# Mutating a nanobody against adrenal ferredoxin

The target was adrenal ferredoxin: MDCSEDKVTVHFINRDGDKLTAEGKIGDSLLDVVVDSNLDIDGFGACEGTLACSTCHLIFEDQIFKKLDAITDEEMDMLDLAYGLTETSRLGCQICLKKFMNNMTVRVPEAVADVRQSIDMSKNS

The starting nanobody, numbered sequentially along its chain, was: EVQLVESGGGLVQAGGSLRLSCVASGIESRPPFTAWYRQPPGNERDWVATILRRRTLYADSVKGRFTVSRDNAKNTLYLQMNSLEPEDTATYYCWDMKNRIWGQGTLVTVSS

Co-folded model of the target and the binder:
Amino acid sequence: MDCSEDKVTVHFINRDGDKLTAEGKIGDSLLDVVVDSNLDIDGFGACEGTLACSTCHLIFEDQIFKKLDAITDEEMDMLDLAYGLTETSRLGCQICLKKFMNNMTVRVPEAVADVRQSIDMSKNS
Amino acid sequence: EVQLVESGGGLVQAGGSLRLSCVASGIESRPPFTAWYRQPPGNERDWVATILRRRTLYADSVKGRFTVSRDNAKNTLYLQMNSLEPEDTATYYCWDMKNRIWGQGTLVTVSS
Repeated sequence: MDCSEDKVTVHFINRDGDKLTAEGKIGDSLLDVVVDSNLDIDGFGACEGTLACSTCHLIFEDQIFKKLDAITDEEMDMLDLAYGLTETSRLGCQICLKKFMNNMTVRVPEAVADVRQSIDMSKNS
Repeated sequence: EVQLVESGGGLVQAGGSLRLSCVASGIESRPPFTAWYRQPPGNERDWVATILRRRTLYADSVKGRFTVSRDNAKNTLYLQMNSLEPEDTATYYCWDMKNRIWGQGTLVTVSS
């Protein structure tokens, strides 16, 4: 008997490729999950879910994305400004856990790379 | 009732062009956040392009060949397809992200 039916496990693929696994309960936002589990995702959720930033931007699996609640105009405006935007992008602070999301994988979008830093570090042949 | 109707599909030779239309009805005034998907014969629907308020996103396989545009006065989204290849053969659908509805599709066949 599974006594954790109201719990949802989420796998976050961080920018460096690391898989961060956390558990939340139905109704928690993905921002809540990151904060409550103290996941090491740099800069995530800077505006604390107020739709004043896009730092809770997450990339979803296609079949999950299609089942997410309808996007609001306010979220859409903020997403339109997001770096690394994809066809399955949403703001995690606006996505609340539901049972079908159990064991889903979400990806943290790539930040603006420091082109100078990448070139300097790659000068080895 | 909110409806999306695609049109403009047909048979075209490789290297040719087609322009698809997606007309929205039953929506007061705003068909933003519409995507084009395509379903090749015997396969699942694949994402093609998404139009947002200020940005347009394209699948890598169509970048540089396909262009999305919008006519707000007609509640119509266009997909201009250039340099068509046989791999582009599919039924093309538009999808409204805000109302979460699909059109009925328009068939595009690209012959070699």

All structures and binding outcomes here were computer predictions, not measurements.

## Mutant 1: L52I, R54T

With L52I and R54T in CDR2, predicted affinity rose sharply. I52 still lay against target L85 and also reached D80. T54 kept the backbone hydrogen bond to target D80 and added one from its side chain, while neighbouring binder R53 gained contacts. A short hydroxyl side chain suits a nearby carboxylate, although either mutation could have driven the gain. This mutant became the incumbent.

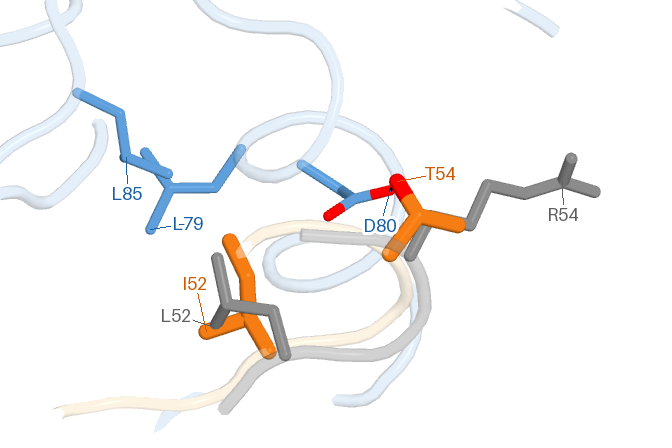
L52I and R54T near target L79, D80 and L85, with old side chains gray, new ones orange and target residues blue. Here and below, any dashes link polar atoms that lie close in one sampled model; only those that persist from model to model count as bonds in the text.

## Mutant 2: S29P, P32G, L57I

Combining S29P and P32G in CDR1 with L57I in CDR2 left predicted affinity about level. Position 29 stayed off the target, and G32 only grazed target M76. I57 kept target T86 but lost L85, while binder F33 and M97 gained hydrophobic contacts. These changes may have cancelled out, and none was kept.

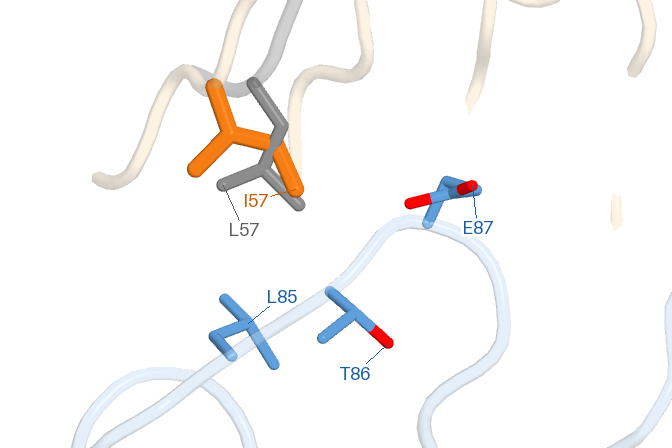
L57I beside target L85, T86 and E87.

## Mutant 3: R55I

The CDR2 mutation R55I was expected to reduce affinity greatly. The arginine had hydrogen-bonded to the target backbone at D80 and A82 and rested against L85. Isoleucine's side chain cannot donate hydrogen bonds, a plausible cause, though the mutant could not be placed reliably. The incumbent stayed.

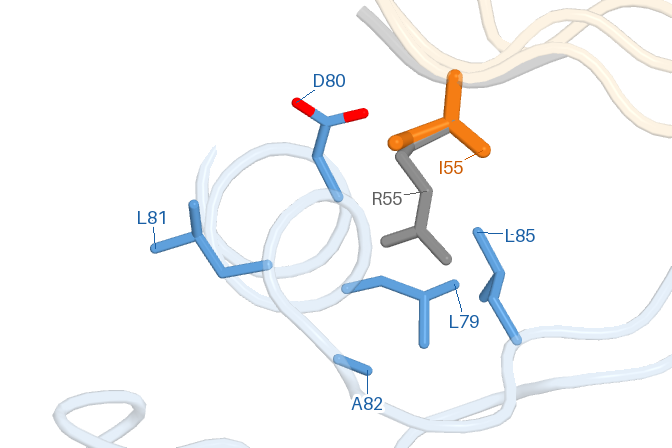
R55I overlaid on the incumbent's pose, near target D80, A82 and L85.

## Mutant 4: R53V, L57I

R53V with L57I made little difference to predicted affinity. Valine gave up salt bridges to target D73 and D77, but still touched M76 and D80 and made a backbone hydrogen bond to D80. I57 retained leucine's contacts. The salt bridges thus looked dispensable, though the pair was not adopted.

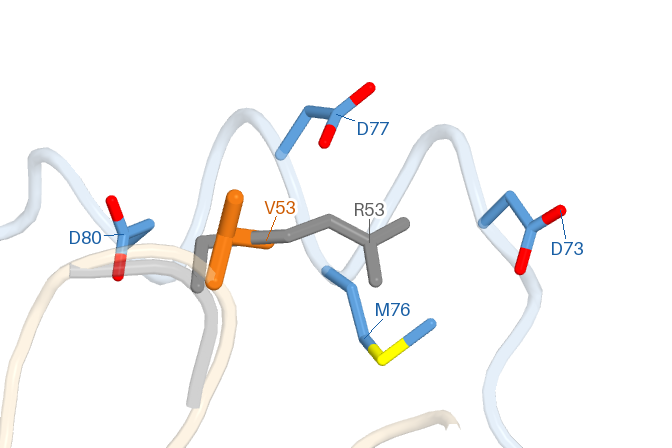
R53V among target D73, M76, D77 and D80.

## Mutant 5: T50G

Predicted affinity fell with T50G in CDR2. Threonine had only brushed target E87, but with glycine there, binder I52 shifted from target D80 and L85 to L79. T50 may support the loop's shape in a way flexible glycine cannot, and it was retained.

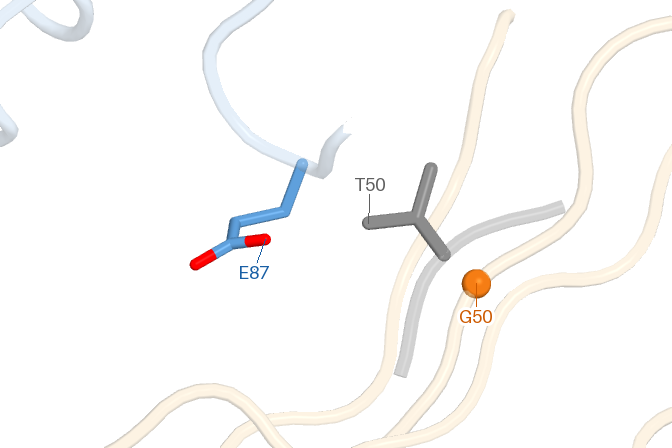
T50G next to target E87.

## Mutant 6: R30Q, R53V, M97Q

Under R30Q, R53V and M97Q, one in each CDR, the modelled interface deteriorated badly. In the incumbent, R30 had no stable partner, R53 paired with target D73 and D77, and M97 lay against target F65 and I71. The mutant had no dependable pose to explain the loss. R53V had been tolerated earlier, which pointed to the other mutations or the combination. All were discarded.

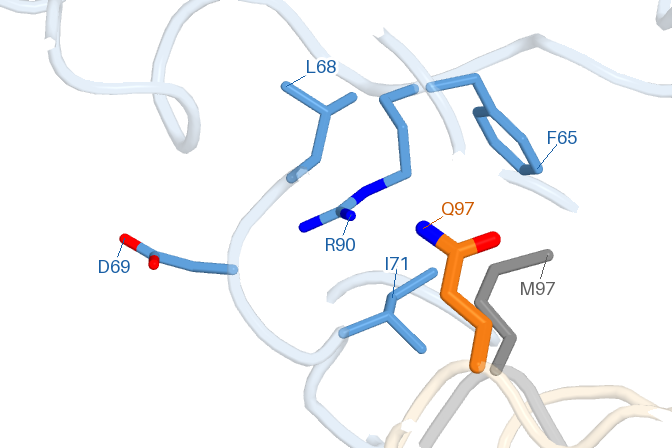
M97Q overlaid on the incumbent's pose, near target F65, L68 and I71.

## Mutant 7: R53L, L57A, R100Q

R53L, L57A and R100Q sent predicted affinity steeply down, leaving no trustworthy pose. L57 had covered target L85 and T86, while R100 in CDR3 had hydrogen-bonded to the target backbone at K67 and L68. Shorter side chains may have weakened both patches, but no single culprit could be identified. The incumbent held.

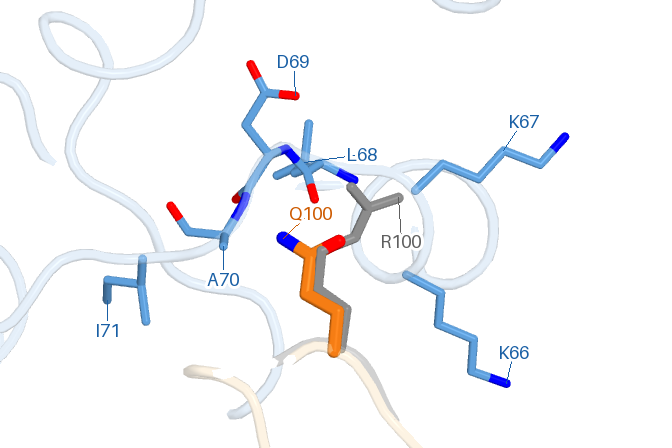
R100Q overlaid on the incumbent's pose, near target K67, L68 and A70.

## Mutant 8: R53E

Predicted affinity was essentially unchanged by R53E. Glutamate lost the salt bridges and put a negative charge near target D77, yet still touched D80, while binder R30 came against target D73. Position 53 evidently did not need a positive charge, even facing acids. The mutation was not kept.

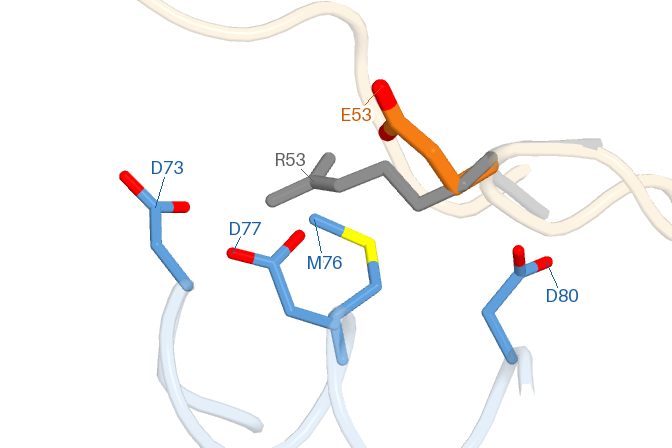
R53E facing target D73, D77 and D80.

## Mutant 9: R53A, R55K, K98D

Together, R53A, R55K and K98D were expected to reduce affinity severely. No reliable complex emerged. Lysine lacks the branched hydrogen-bonding head of R55, and K98D in CDR3 replaced a salt-bridge partner of target D73 with a like charge. Either could have hurt, especially with R53 also gone. The incumbent remained.

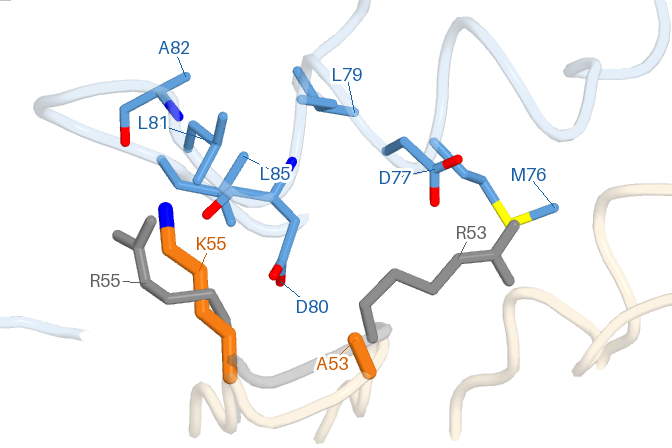
R55K and R53A overlaid on the incumbent's pose, near target D77, D80 and A82.

## Mutant 10: K98Y

K98Y alone caused a large fall in predicted affinity, and the mutant's placement was uncertain. Tyrosine could not replace lysine's salt bridge to target D73, and its ring may also have been too bulky. K98 stayed.

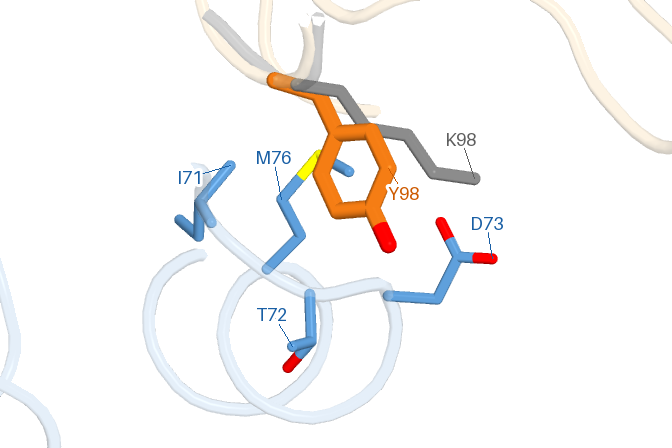
K98Y overlaid on the incumbent's pose, near target I71, D73 and M76.

## Mutant 11: R53S, T54L

The modelled interface deteriorated with R53S and T54L. S53 touched only target D80, while L54 lost both of threonine's hydrogen bonds to that aspartate and hardly reached it. Since position 53 had tolerated other changes, T54L was the likelier cause. Neither was adopted.

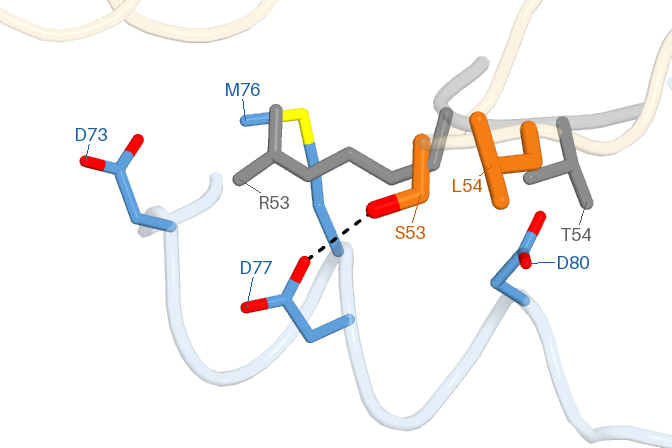
R53S and T54L near target M76, D77 and D80.

## Mutant 12: L57F

L57F lowered predicted affinity. The ring kept leucine's contacts with target L85 and T86 and added E87, but binder I52 lost touch with target D80. The extra bulk may have nudged CDR2 out of position, so a wider reach brought no benefit. Leucine was retained.

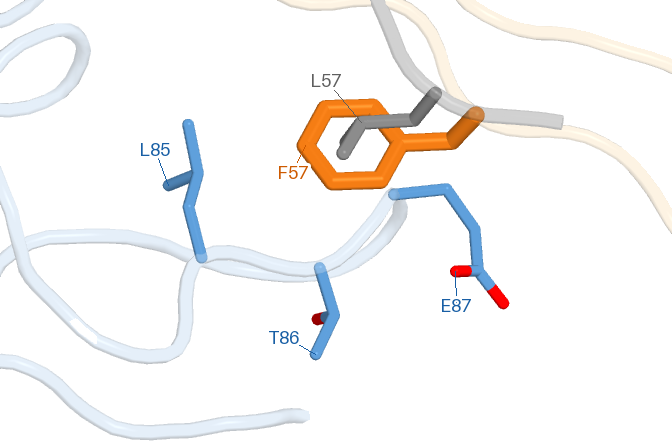
L57F alongside target L85, T86 and E87.

## Mutant 13: P31M, R53V, M97Q

P31M, R53V and M97Q were expected to enhance affinity. M31 in CDR1 had no lasting target contact. V53 again traded salt bridges for a backbone hydrogen bond to target D80, and Q97 kept methionine's contacts with target F65 and I71. Binder R30 gained a hydrogen bond to the target backbone at D73, and framework Y37 gained one to target K66, though binder W95 and R100 lost some packing.

Mutant 6 had differed only in carrying R30Q instead of P31M, suggesting that keeping R30, replacing the rigid proline, or both mattered. Mutant 13 became the incumbent.

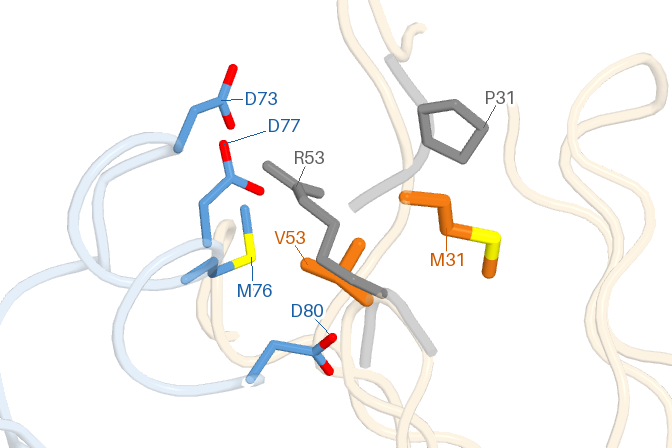
R53V and P31M with target D73, M76, D77 and D80.

## Mutant 14: P32G

With P32G alone, the modelled interface improved. Glycine largely gave up proline's contact with target M76, and the new R30 and Y37 hydrogen bonds disappeared. In exchange, binder F33 reached target E87, I52 met target L79, and Q97 hydrogen-bonded to the target backbone at L68. A more flexible CDR1 may have let the nanobody settle better. The effect seemed to depend on context, since mutant 2 had included P32G without benefit. This time it was carried forward.

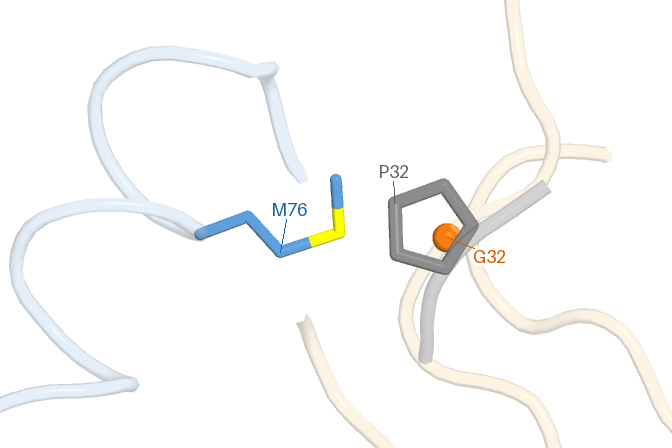
P32G beside target M76.

## Mutant 15: R30K, G32H, W95K

Predicted affinity plunged with R30K, G32H and W95K. In the incumbent, R30 formed salt bridges with target D73 and D77, and W95 in CDR3 lay against target K66. Neither lysine held a target contact, and H32 merely skimmed target M76. Lost charge pairing and lost aromatic packing were both plausible causes. The mutant was dropped.

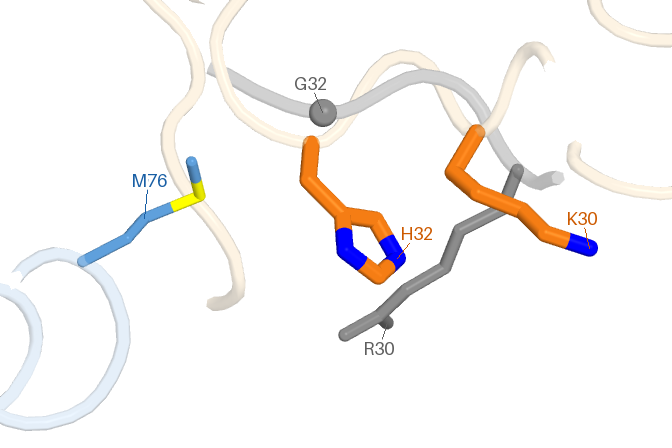
R30K and G32H near target M76, with the incumbent overlaid on the mutant's pose.

## Mutant 16: G32D, R55Q

Pairing G32D with R55Q made the modelled interface much worse. Q55 preserved the hydrogen bonds to target D80 and A82 but no longer packed against D80. D32 met target M76, while binder F33 and I52 lost target L79. Both mutations made the binder more negative against an acidic surface, which may explain why hydrogen bonds were not enough. Neither was kept.

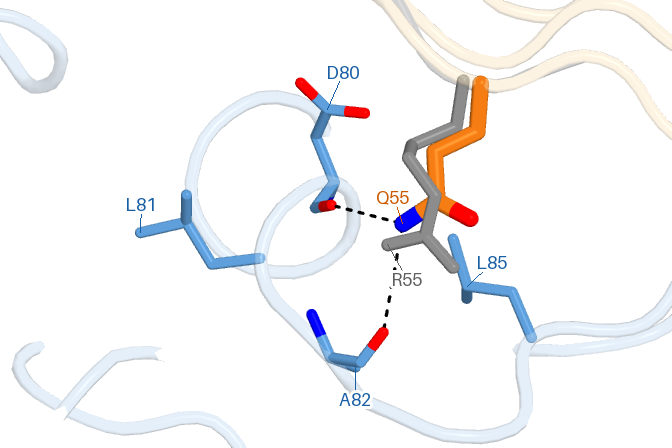
R55Q near target D80, A82 and L85.

## Mutant 17: T50I, R55S, L57V

T50I, R55S and L57V were expected to reduce affinity. I50 packed against target E87, but S55 lost target A82 and L85 despite bonding to D80, and V57 lost target T86. Binder Q97 also lost hydrogen bonds to the target backbone. The shorter residues at 55 and 57 probably covered the target loop less well, and the incumbent stood.

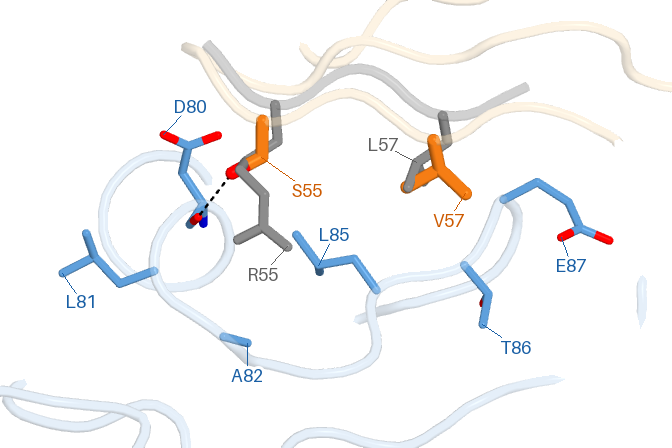
R55S and L57V near target D80, A82, L85 and T86.

## What this target wants

The best design was mutant 14, with predicted affinity far above the start's. It carried P31M, P32G, L52I, R53V, R54T and M97Q: EVQLVESGGGLVQAGGSLRLSCVASGIESRMGFTAWYRQPPGNERDWVATIIVTRTLYADSVKGRFTVSRDNAKNTLYLQMNSLEPEDTATYYCWDQKNRIWGQGTLVTVSS

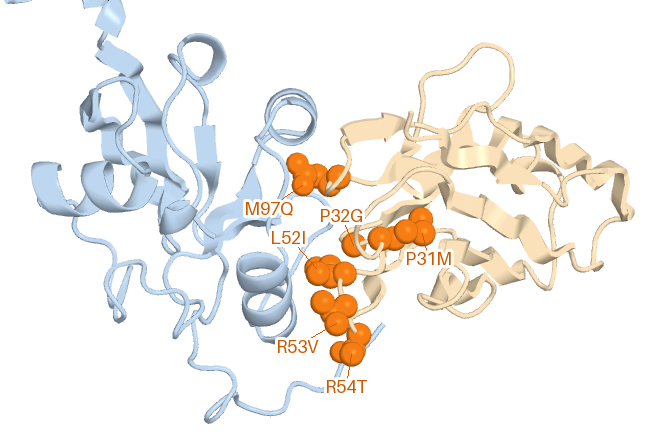
The final complex, with the target pale blue, the binder pale orange and side chains changed from the start as orange spheres.

The predictions favored a CDR2 built around target D80, with a small hydrogen-bonding threonine at 54 and an arginine at 55 reaching the target backbone. Medium aliphatic residues at 52 and 57 covered target L79, L85 and T86. Positive charge was favored at binder R30, facing target D73 and D77, and at K98, facing D73, whereas valine sufficed at 53.

Binder aromatics completed the interface: F33 against target F65, I71 and L79, W47 against target E87, and Y37, W95 and W102 around target K66. Polar Q97 bonded to the target backbone, and glycine at 32 helped in this setting.

The predictions argued against glycine at 50, phenylalanine at 57 and replacing R55 or K98. Mutants that lost R30, T54, W95 or R100 also fared worse, although those changes always came with others.